The surface this antibody covers on its target, a YlxR domain-containing protein from the Terrabacteria group, is built from strands, loops and a stretch of helix. It is rich in arginine and lysine, with hydrophobic side chains exposed among them.

Target sequence: MKHVPLRMCVACRKRRPKGELLRVVLTEGGFLLDPTGKLPGRGAYVCPDNPDCWTEKKLRRFAGGRAKALSEALMAHLGGKDGQNTHLPAG

Starting antibody Fv: VH: EVQLVQSGAEVKKPGASVKVSCKASGYTITDFFMYWVRQAPGQGLEWIGEIYPLLSVTNFNEKFKSRATLTVDTSTSTAYLELSSLRSEDTAVYYCARDSDDIYWGQGTLVTVSS VL: DIQMTQSPSSLSASVGDRVTITCKASQNISNELAWFQQKPGKAPKGLIRSSSTLQSGVPSRFSGSGSGTDFTLTISSLQPEDFATYYCQQSGDYPWTFGQGTKVEIK

Here is the predicted structure of the unmutated complex.
């Protein structure tokens, strides 16, 4: 089994295997969510399974003035994922 | 292993500025917040502020916001705290710390402000 | 600013004793509380994060508990290398603040 690198969630600062985190990339137009990890550029990571990590307050440390928009994007993308309610799109 | 190595002691006069460096090794400096704390002789700890180097996002204790500047040079993996308009009460050991679920500290830099 | 009050300010104990240090926040900080150890002339060292999570390489005799406003650091069996000053730190709201410290002296 291959060793998986760790990354830090920017909201809670817990280190987790990279594949357990949702990548976000800052672009000229704001943050883009990168669920596949394929977008170019520098990415940061957020827990996809902890709603406390998606709040504007927790994200302000990292995102500054963009925290509200990022929070809304995360909640829209991950909404209904109360730890049990996640549905992946058919591929 | 993670190491944070800070610049040497400084002696400054009131009104001057000081720039303390913190060189990171053993990890990628842009992956983590780094914060700065100071400790006056015989006193407790005081948080100055922090930077997320990937995006140059900073957060400050309001007490220092008008006088403190935090930067990172990613090519040298070095963080900097610059504190201007120094006063005698700024005499302290200044620490950098890499912030995550494991926190690593630099060895400290004594800054003495005296006439 | 959130005020962090530690007690006691100092204590003396023997090797093997159970030592308890408390930290009280002036407002609810959930579990956003860390504990640090500092020896004279040295930088602080992280012990506990998120109220109860032991940091890597920290001996299991250290433990943390609490949430909201009341937090406790416990050393279950004090060792000679544990004499130091201990600080709590909150990260629930800016600016982050530390307690005044608790000096632990070995008899």
């Amino acid at each position: 089994m291959k060793h998986v690198p760790l990354r830090m969630c920017v909201a809670c600062r817990k280190r987790r295997p990279k594949g357990e985190l949702l990548r976000v990339v800052l672009t000229e137009g704001g943050f883009l969510l990168d669920p596949t990890g394929k977008l170019p550029g520098r990415g940061a990571y957020v827990c996809p399974d902890n709603p406390d990590c998606w709040t504007e307050k927790k994200l302000r440390r990292f995102a500054g003035g963009r925290a509200k928009a990022l929070s809304e994007a995360l909640m829209a993308h991950l909404g209904g994922k109360d730890g049990q309610n996640t549905h992946l799109p058919a591929g | 292993e993670v190491q944070l190595v800070q610049s040497g002691a400084e002696v400054k006069k009131p009104g001057a500025s000081v720039k303390v460096s913190c060189k990171a090794s053993g990890y990628t400096i842009t992956d983590f917040f780094m914060y700065w704390v100071r400790q006056a002789p015989g006193q407790g700890l005081e948080w100055i502020g922090e930077i997320y180097p990937l995006l140059s996002v900073t957060n400050f204790n309001e007490k220092f916001k008008s006088r403190a500047t935090l930067t990172v040079d990613t090519s040298t993996s070095t963080a900097y705290l610059e504190l201007s308009s120094l006063r005698s009460e700024d005499t302290a050991v200044y620490y950098c710390a890499r912030d995550s679920d494991d926190i690593y500290w630099g060895q400290g830099t004594l800054v003495t402000v005296s006439s | 600013d959130i005020q962090m009050t530690q007690s006691p300010s100092s204590l003396s104990a023997s090797v093997g004793d159970r030592v308890t240090i408390t930290c009280k926040a002036s407002q609810n900080i959930s579990n956003e509380l860390a504990w640090f150890q500092q020896k004279p002339g040295k930088a602080p060292k992280g012990l506990i994060r998120s109220s109860s999570t032991l940091q890597s390489g920290v001996p299991s005799r250290f433990s943390g508990s609490g949430s909201g406003t009341d937090f406790t650091l416990t050393i279950s069996s004090l060792q000679p290398e544990d004499f130091a000053t201990y600080y709590c730190q909150q990260s629930g709201d800016y600016p982050w603040t530390f307690g005044q410290g608790t000096k632990v002296e070995i008899k």

Every structure and binding outcome here is a computational prediction, and none has been measured. Residues are numbered sequentially along each chain, not by an antibody numbering scheme. Each mutant is made from the current lead, the best design so far, and compared with it. The starting Fv is the first lead.

What does heavy-chain E50P, in CDR-H2, do to binding? It is predicted to be damaging, and the starting design stays in the lead. The glutamate lies against target R61 and forms a salt bridge with it, whereas proline hardly reaches that arginine. Heavy-chain D99 loses its own bridge to R61 too. Heavy-chain F33 gains contact with target V10, but this probably cannot make up for removing R61's acidic partners.

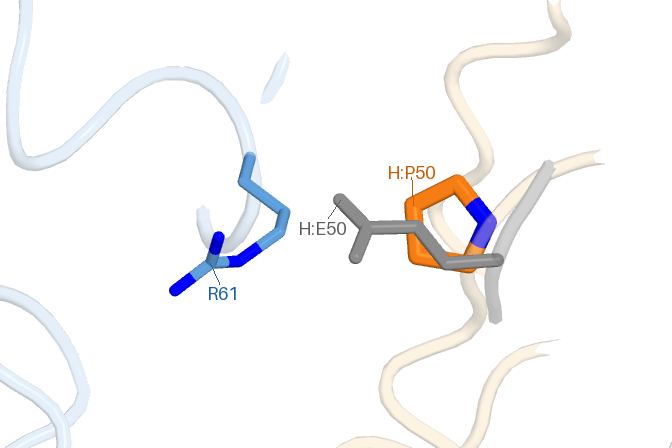
Heavy-chain E50P beside target R61, with the old side chain in gray, the new one in orange and target residues in blue. Dashes in these pictures mark polar contacts in a single prediction; the description keeps to bonds found in a majority of the models.

How does heavy-chain L55F, further along CDR-H2, fare? This mutation is predicted to be advantageous, and the mutant becomes the current lead. Leucine rests on a hydrophobic patch formed by target L26, F31 and F62. Phenylalanine keeps those contacts and also reaches target A44, while heavy-chain D99 settles against target R13. The flat ring may fit this partly aromatic patch better than branched leucine does.

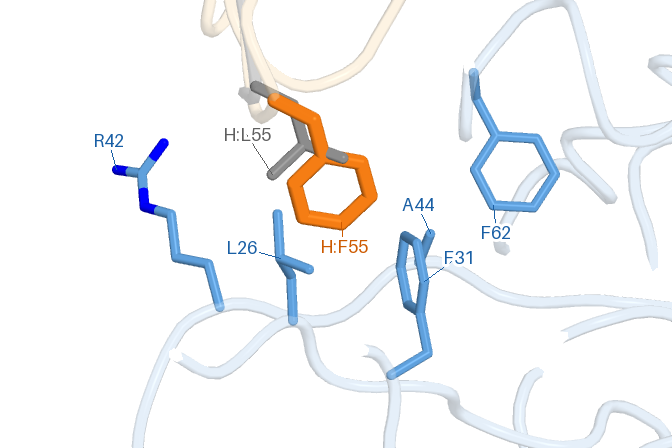
Heavy-chain L55F with target L26, F31, R42, A44 and F62.

What if that side chain is removed, with heavy-chain F55G? The change is predicted to be tolerated, with no real gain or loss, so F55 stays. Glycine only grazes target L26 and gives up F31, A44 and F62. Elsewhere, heavy-chain E50 and D102 move against target R61 and R15 respectively, and heavy-chain D99 sits less snugly on R13. The contacts do not clearly explain why losing the ring costs so little.

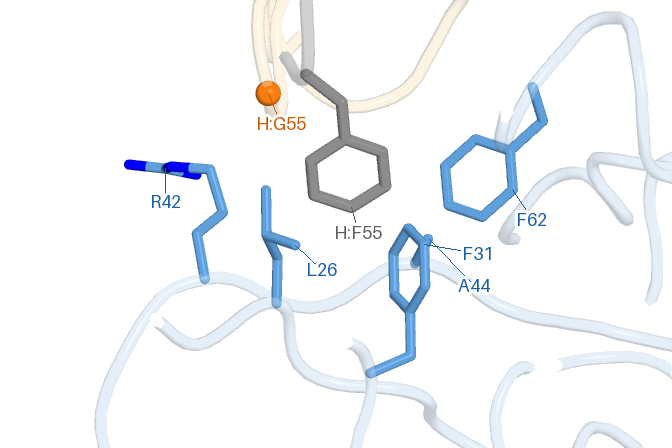
Heavy-chain F55G with target L26, F31, R42, A44 and F62.

What comes of heavy-chain F33W, in CDR-H1? The prediction is that it is damaging, and F33 is kept. Phenylalanine nestles among target M8, V10, R61 and F62. Tryptophan holds the others but loses V10, and heavy-chain F55 slips away from target A44, although heavy-chain E50 draws closer to R61. The larger ring probably fits this space less well and nudges its neighbors out of place.

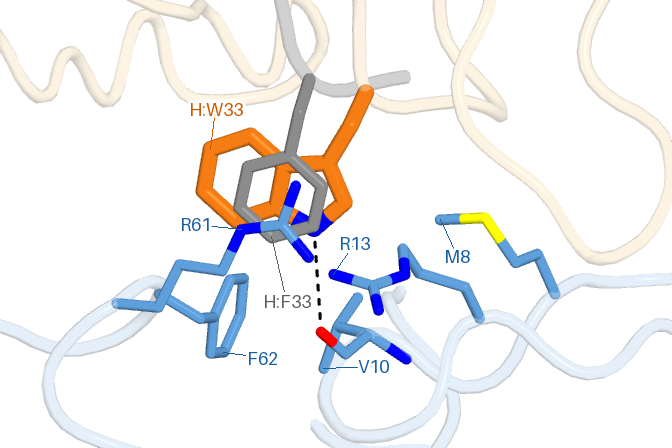
Heavy-chain F33W with target M8, V10, R13, R61 and F62.

How does the interface respond to heavy-chain D99P, in CDR-H3? This is predicted to be severely damaging, and the lead is unchanged. The aspartate forms salt bridges with both target R13 and R61, while proline merely brushes M8 and R13. Heavy-chain E50 switches its bridge from R61 to R13, and heavy-chain Y35 gains a hydrogen bond to R13. R13 thus finds new partners at R61's expense, which likely accounts for much of the loss. Proline may also strain the loop.

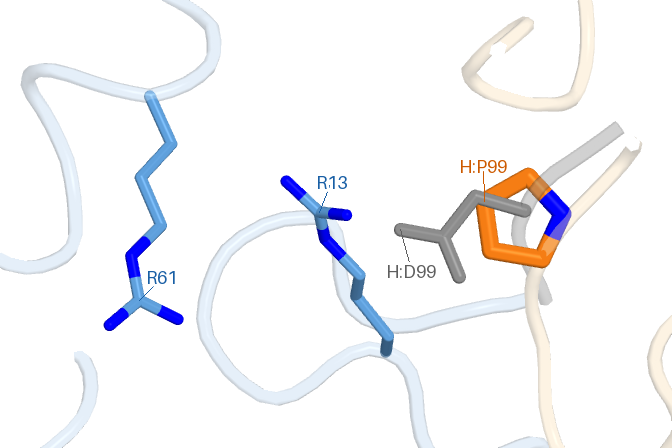
Heavy-chain D99P with target R13 and R61.

What is the effect of light-chain G92D, in CDR-L3? It is predicted to be advantageous, and this mutant takes over as the current lead, carrying heavy-chain L55F + light-chain G92D. Glycine offers only a backbone hydrogen bond to K57, on the target's helix. Aspartate preserves that bond and adds a salt bridge to the same lysine. With no other contact changing, the new charge pair is the likely source of the gain.

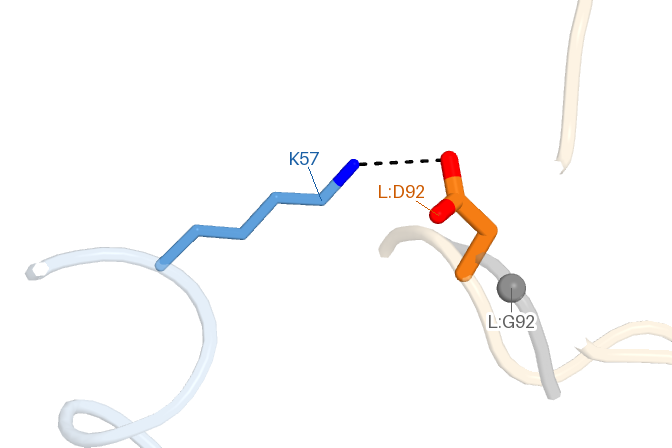
Light-chain G92D beside target K57.

Does light-chain W96F, also in CDR-L3, change anything? It is predicted to be tolerated, with essentially the same result as the current lead, which keeps W96. Tryptophan and phenylalanine both lie against target R61. Aromatic rings make good partners for arginine's flat, charged end, and the smaller ring apparently serves as well here.

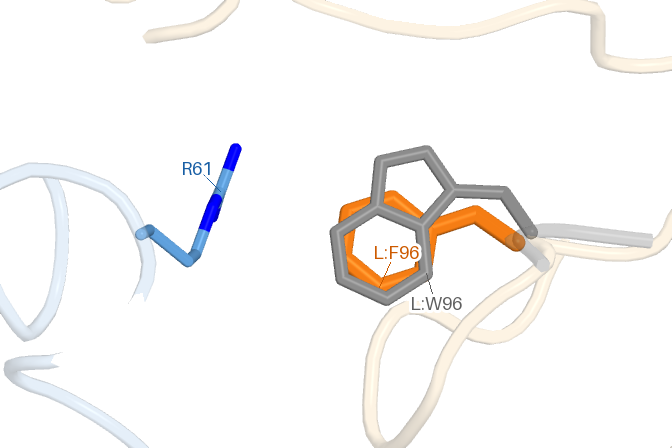
Light-chain W96F beside target R61.

And what of light-chain W96Y? This too is predicted to be tolerated, and it is not carried forward. Tyrosine keeps the ring contact with target R61 and adds a hydrogen bond to it. The bond brings no evident benefit, perhaps because R61 already has acidic partners. What seems to matter is the aromatic surface shared by all the residues tried here.

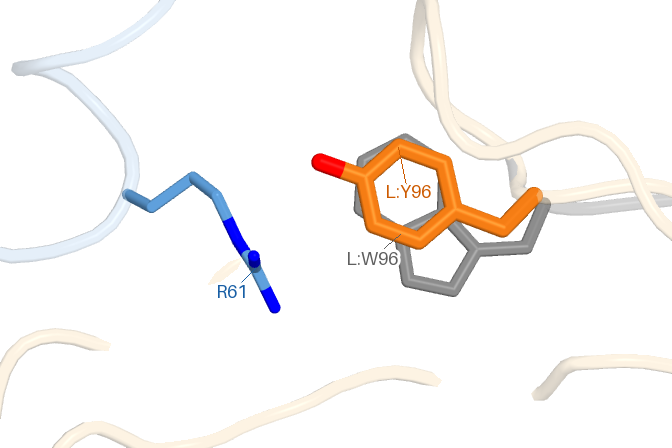
Light-chain W96Y beside target R61.

Where does heavy-chain F55Y leave the design? It is predicted to be tolerated and about neutral, so the lead retains F55. Tyrosine still covers target L26, F31 and F62 and hydrogen-bonds to the backbone of L26, but it loses the contacts that phenylalanine makes with R42 and A44 in this lead. Heavy-chain D101 gains contact with target K14, while heavy-chain R98 comes close to the like-charged target R15. These gains and losses may simply cancel.

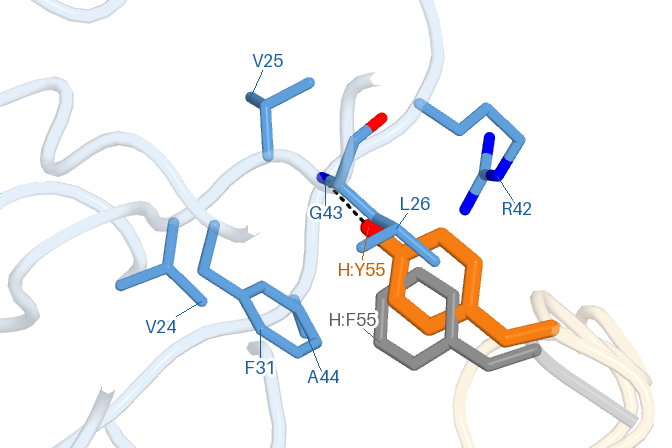
Heavy-chain F55Y with target V24, V25, L26, F31, R42, G43 and A44.

What happens with heavy-chain D101E, in CDR-H3? The longer acid is predicted to be tolerated without improving matters, and D101 remains. In the current lead, the aspartate rests against target R15 and makes a backbone-to-backbone hydrogen bond with target R13. Glutamate stays against R15 and forms a salt bridge with it, but the backbone bond disappears. That looks like an even exchange.

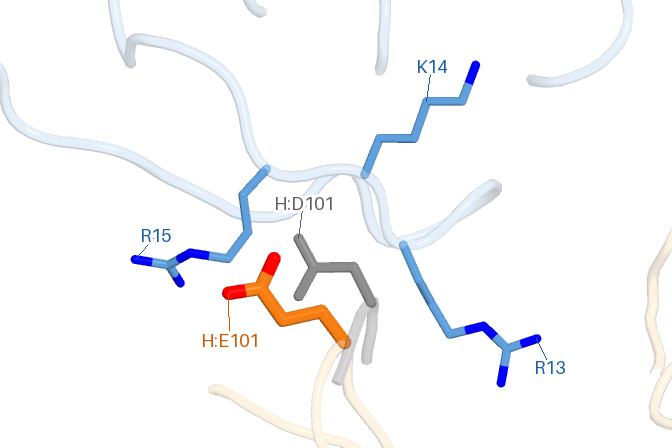
Heavy-chain D101E with target R13, K14 and R15.

What follows from reversing a charge with light-chain D92K? The reversal is predicted to be damaging, so D92 stays. Lysine loses both the salt bridge and the backbone hydrogen bond to target K57, which it now scarcely contacts. Neighboring light-chain D93 picks up a bridge to K57, but that does not rescue the mutant. Repulsion between the lysines is a plausible cause, and it fits the earlier benefit of an acid here.

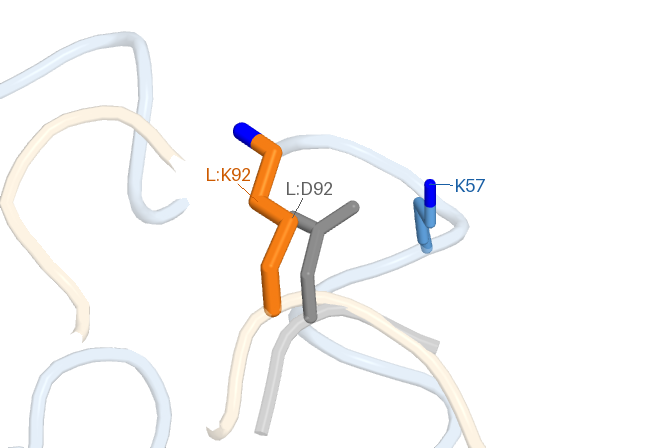
Light-chain D92K beside target K57.

How does heavy-chain N59I, in CDR-H2, compare? It is predicted to be tolerated, level with the current lead, and is not adopted. Asparagine only skims target R60 and R61 in this lead. Isoleucine presses against both, and heavy-chain V57 gains contact with target G64. The extra contact seems to be worth little, possibly because a hydrophobic side chain does nothing for the arginines' charges.

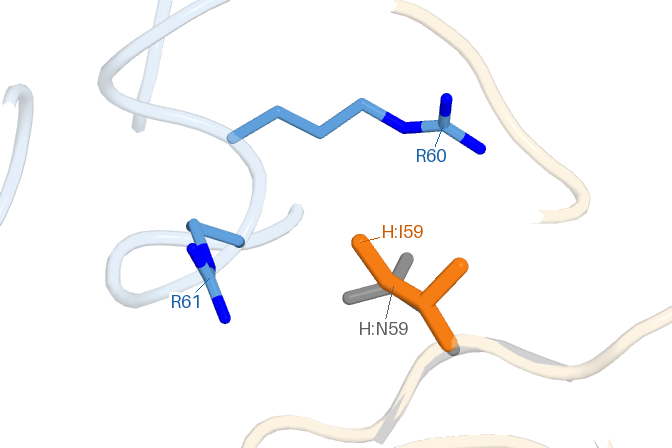
Heavy-chain N59I with target R60 and R61.

What does heavy-chain F32E, in CDR-H1, bring? The mutation is predicted to be advantageous and joins the other two in a new current lead. Phenylalanine leans on target M8, whereas glutamate forms a salt bridge with R15, on a target strand. Heavy-chain S100 also gains a hydrogen bond to R15, and heavy-chain V57 reaches target G64. Better pairing of R15 probably outweighs the drawbacks: heavy-chain R98 now sits near that arginine, and light-chain D92 loses its backbone bond to target K57.

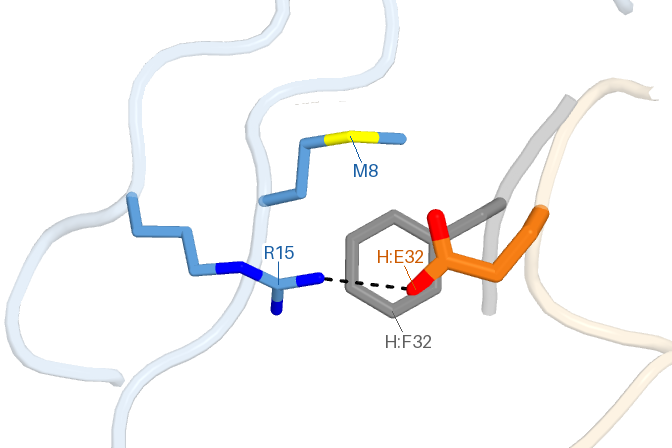
Heavy-chain F32E with target M8 and R15.

What about heavy-chain Y52E, in CDR-H2? Here the prediction is a severely damaging change, and Y52 is retained. Tyrosine covers target V10 and F62, but glutamate touches only F62 and finds no salt bridge. Heavy-chain F33 also loses target M8 and V10, and heavy-chain V57 loses G64. The ring appears to support a whole hydrophobic cluster, where a charge is poorly suited even on so basic a target.

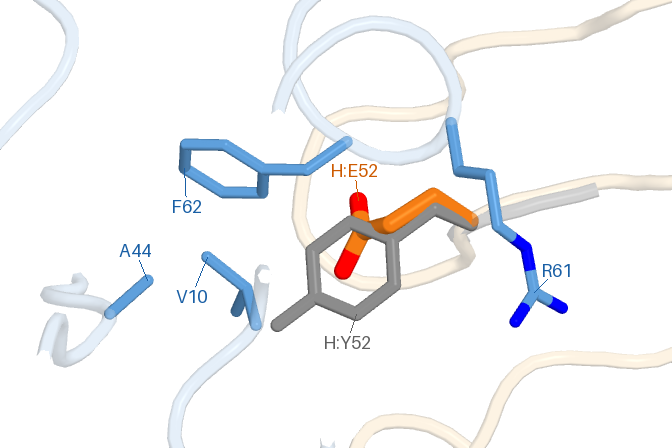
Heavy-chain Y52E with target V10, A44, R61 and F62.

What is the result of restoring the original residue with heavy-chain F55L? The reversion is predicted to be damaging, and the lead keeps F55. Leucine retains target L26, F31 and F62 but falls short of A44. Heavy-chain E50 moves against target R61, heavy-chain S100 loses its bond to R15, and light-chain R49 approaches the like-charged target R13. Phenylalanine again does better than leucine, yet glycine and tyrosine matched it earlier without touching A44, so that contact alone cannot be the explanation.

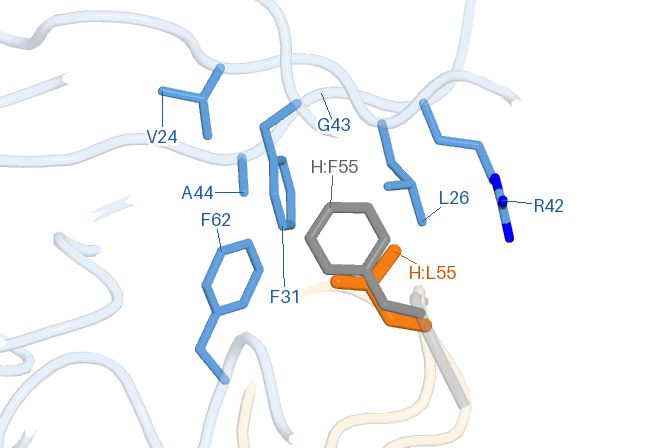
Heavy-chain F55L with target V24, L26, F31, R42, G43, A44 and F62.

How does heavy-chain D101Y turn out? It is predicted to be tolerated, with no net change, so the current lead stands. Tyrosine stays against target R15 and replaces this lead's aspartate salt bridge with a hydrogen bond. Heavy-chain E32 and S100 lose their links to R15, but heavy-chain R98 no longer crowds it, and light-chain S91 gains a hydrogen bond to target R13. Position 101 apparently does not need a charge.

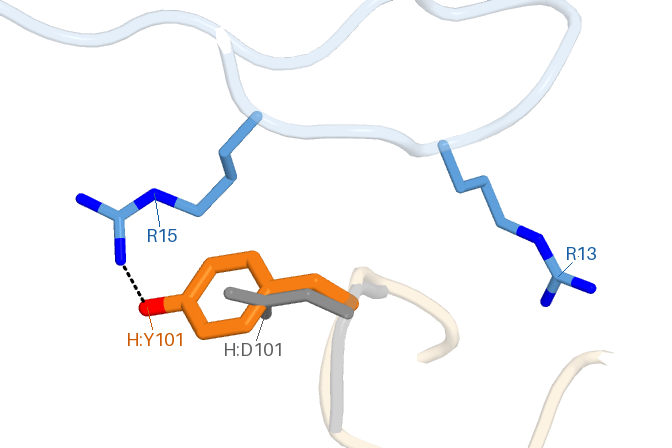
Heavy-chain D101Y with target R13 and R15.

The best design overall is heavy-chain F32E + heavy-chain L55F + light-chain G92D. It is predicted to bind far better than the starting Fv, and its interface is modelled with confidence.

Final sequence: VH: EVQLVQSGAEVKKPGASVKVSCKASGYTITDEFMYWVRQAPGQGLEWIGEIYPLFSVTNFNEKFKSRATLTVDTSTSTAYLELSSLRSEDTAVYYCARDSDDIYWGQGTLVTVSS VL: DIQMTQSPSSLSASVGDRVTITCKASQNISNELAWFQQKPGKAPKGLIRSSSTLQSGVPSRFSGSGSGTDFTLTISSLQPEDFATYYCQQSDDYPWTFGQGTKVEIK

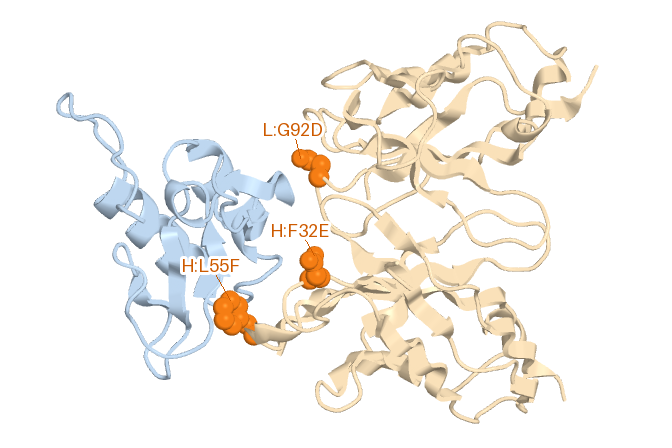
The whole final complex, with the target in pale blue, the antibody in pale orange and side chains that differ from the start as orange spheres.

Against this target, the predictions favor acids placed where they can pair with particular basic residues. Heavy-chain D99 bridges target R13 and R61, heavy-chain E50 supports R61, heavy-chain E32 meets R15, and light-chain D92 meets K57. Light-chain E32 and D93 also pair with target K58 and R60, though neither is tested by mutation.

The predictions also favor aromatic rings over the hydrophobic part of the site, with phenylalanine at heavy-chain 33 and tyrosine at heavy-chain 52 around target M8, V10 and F62. At heavy-chain 55, facing target L26 and F31, phenylalanine is preferred to leucine, although tyrosine and even glycine do about as well. There is more freedom at light-chain 96, which accepts phenylalanine or tyrosine for tryptophan, at heavy-chain 101, which accepts glutamate or tyrosine, and at heavy-chain 59, which accepts isoleucine.

The changes they disfavor are proline in place of the acids at heavy-chain 50 and 99, tryptophan at heavy-chain 33, glutamate in the hydrophobic cluster at heavy-chain 52, and lysine at light-chain 92, opposite target K57.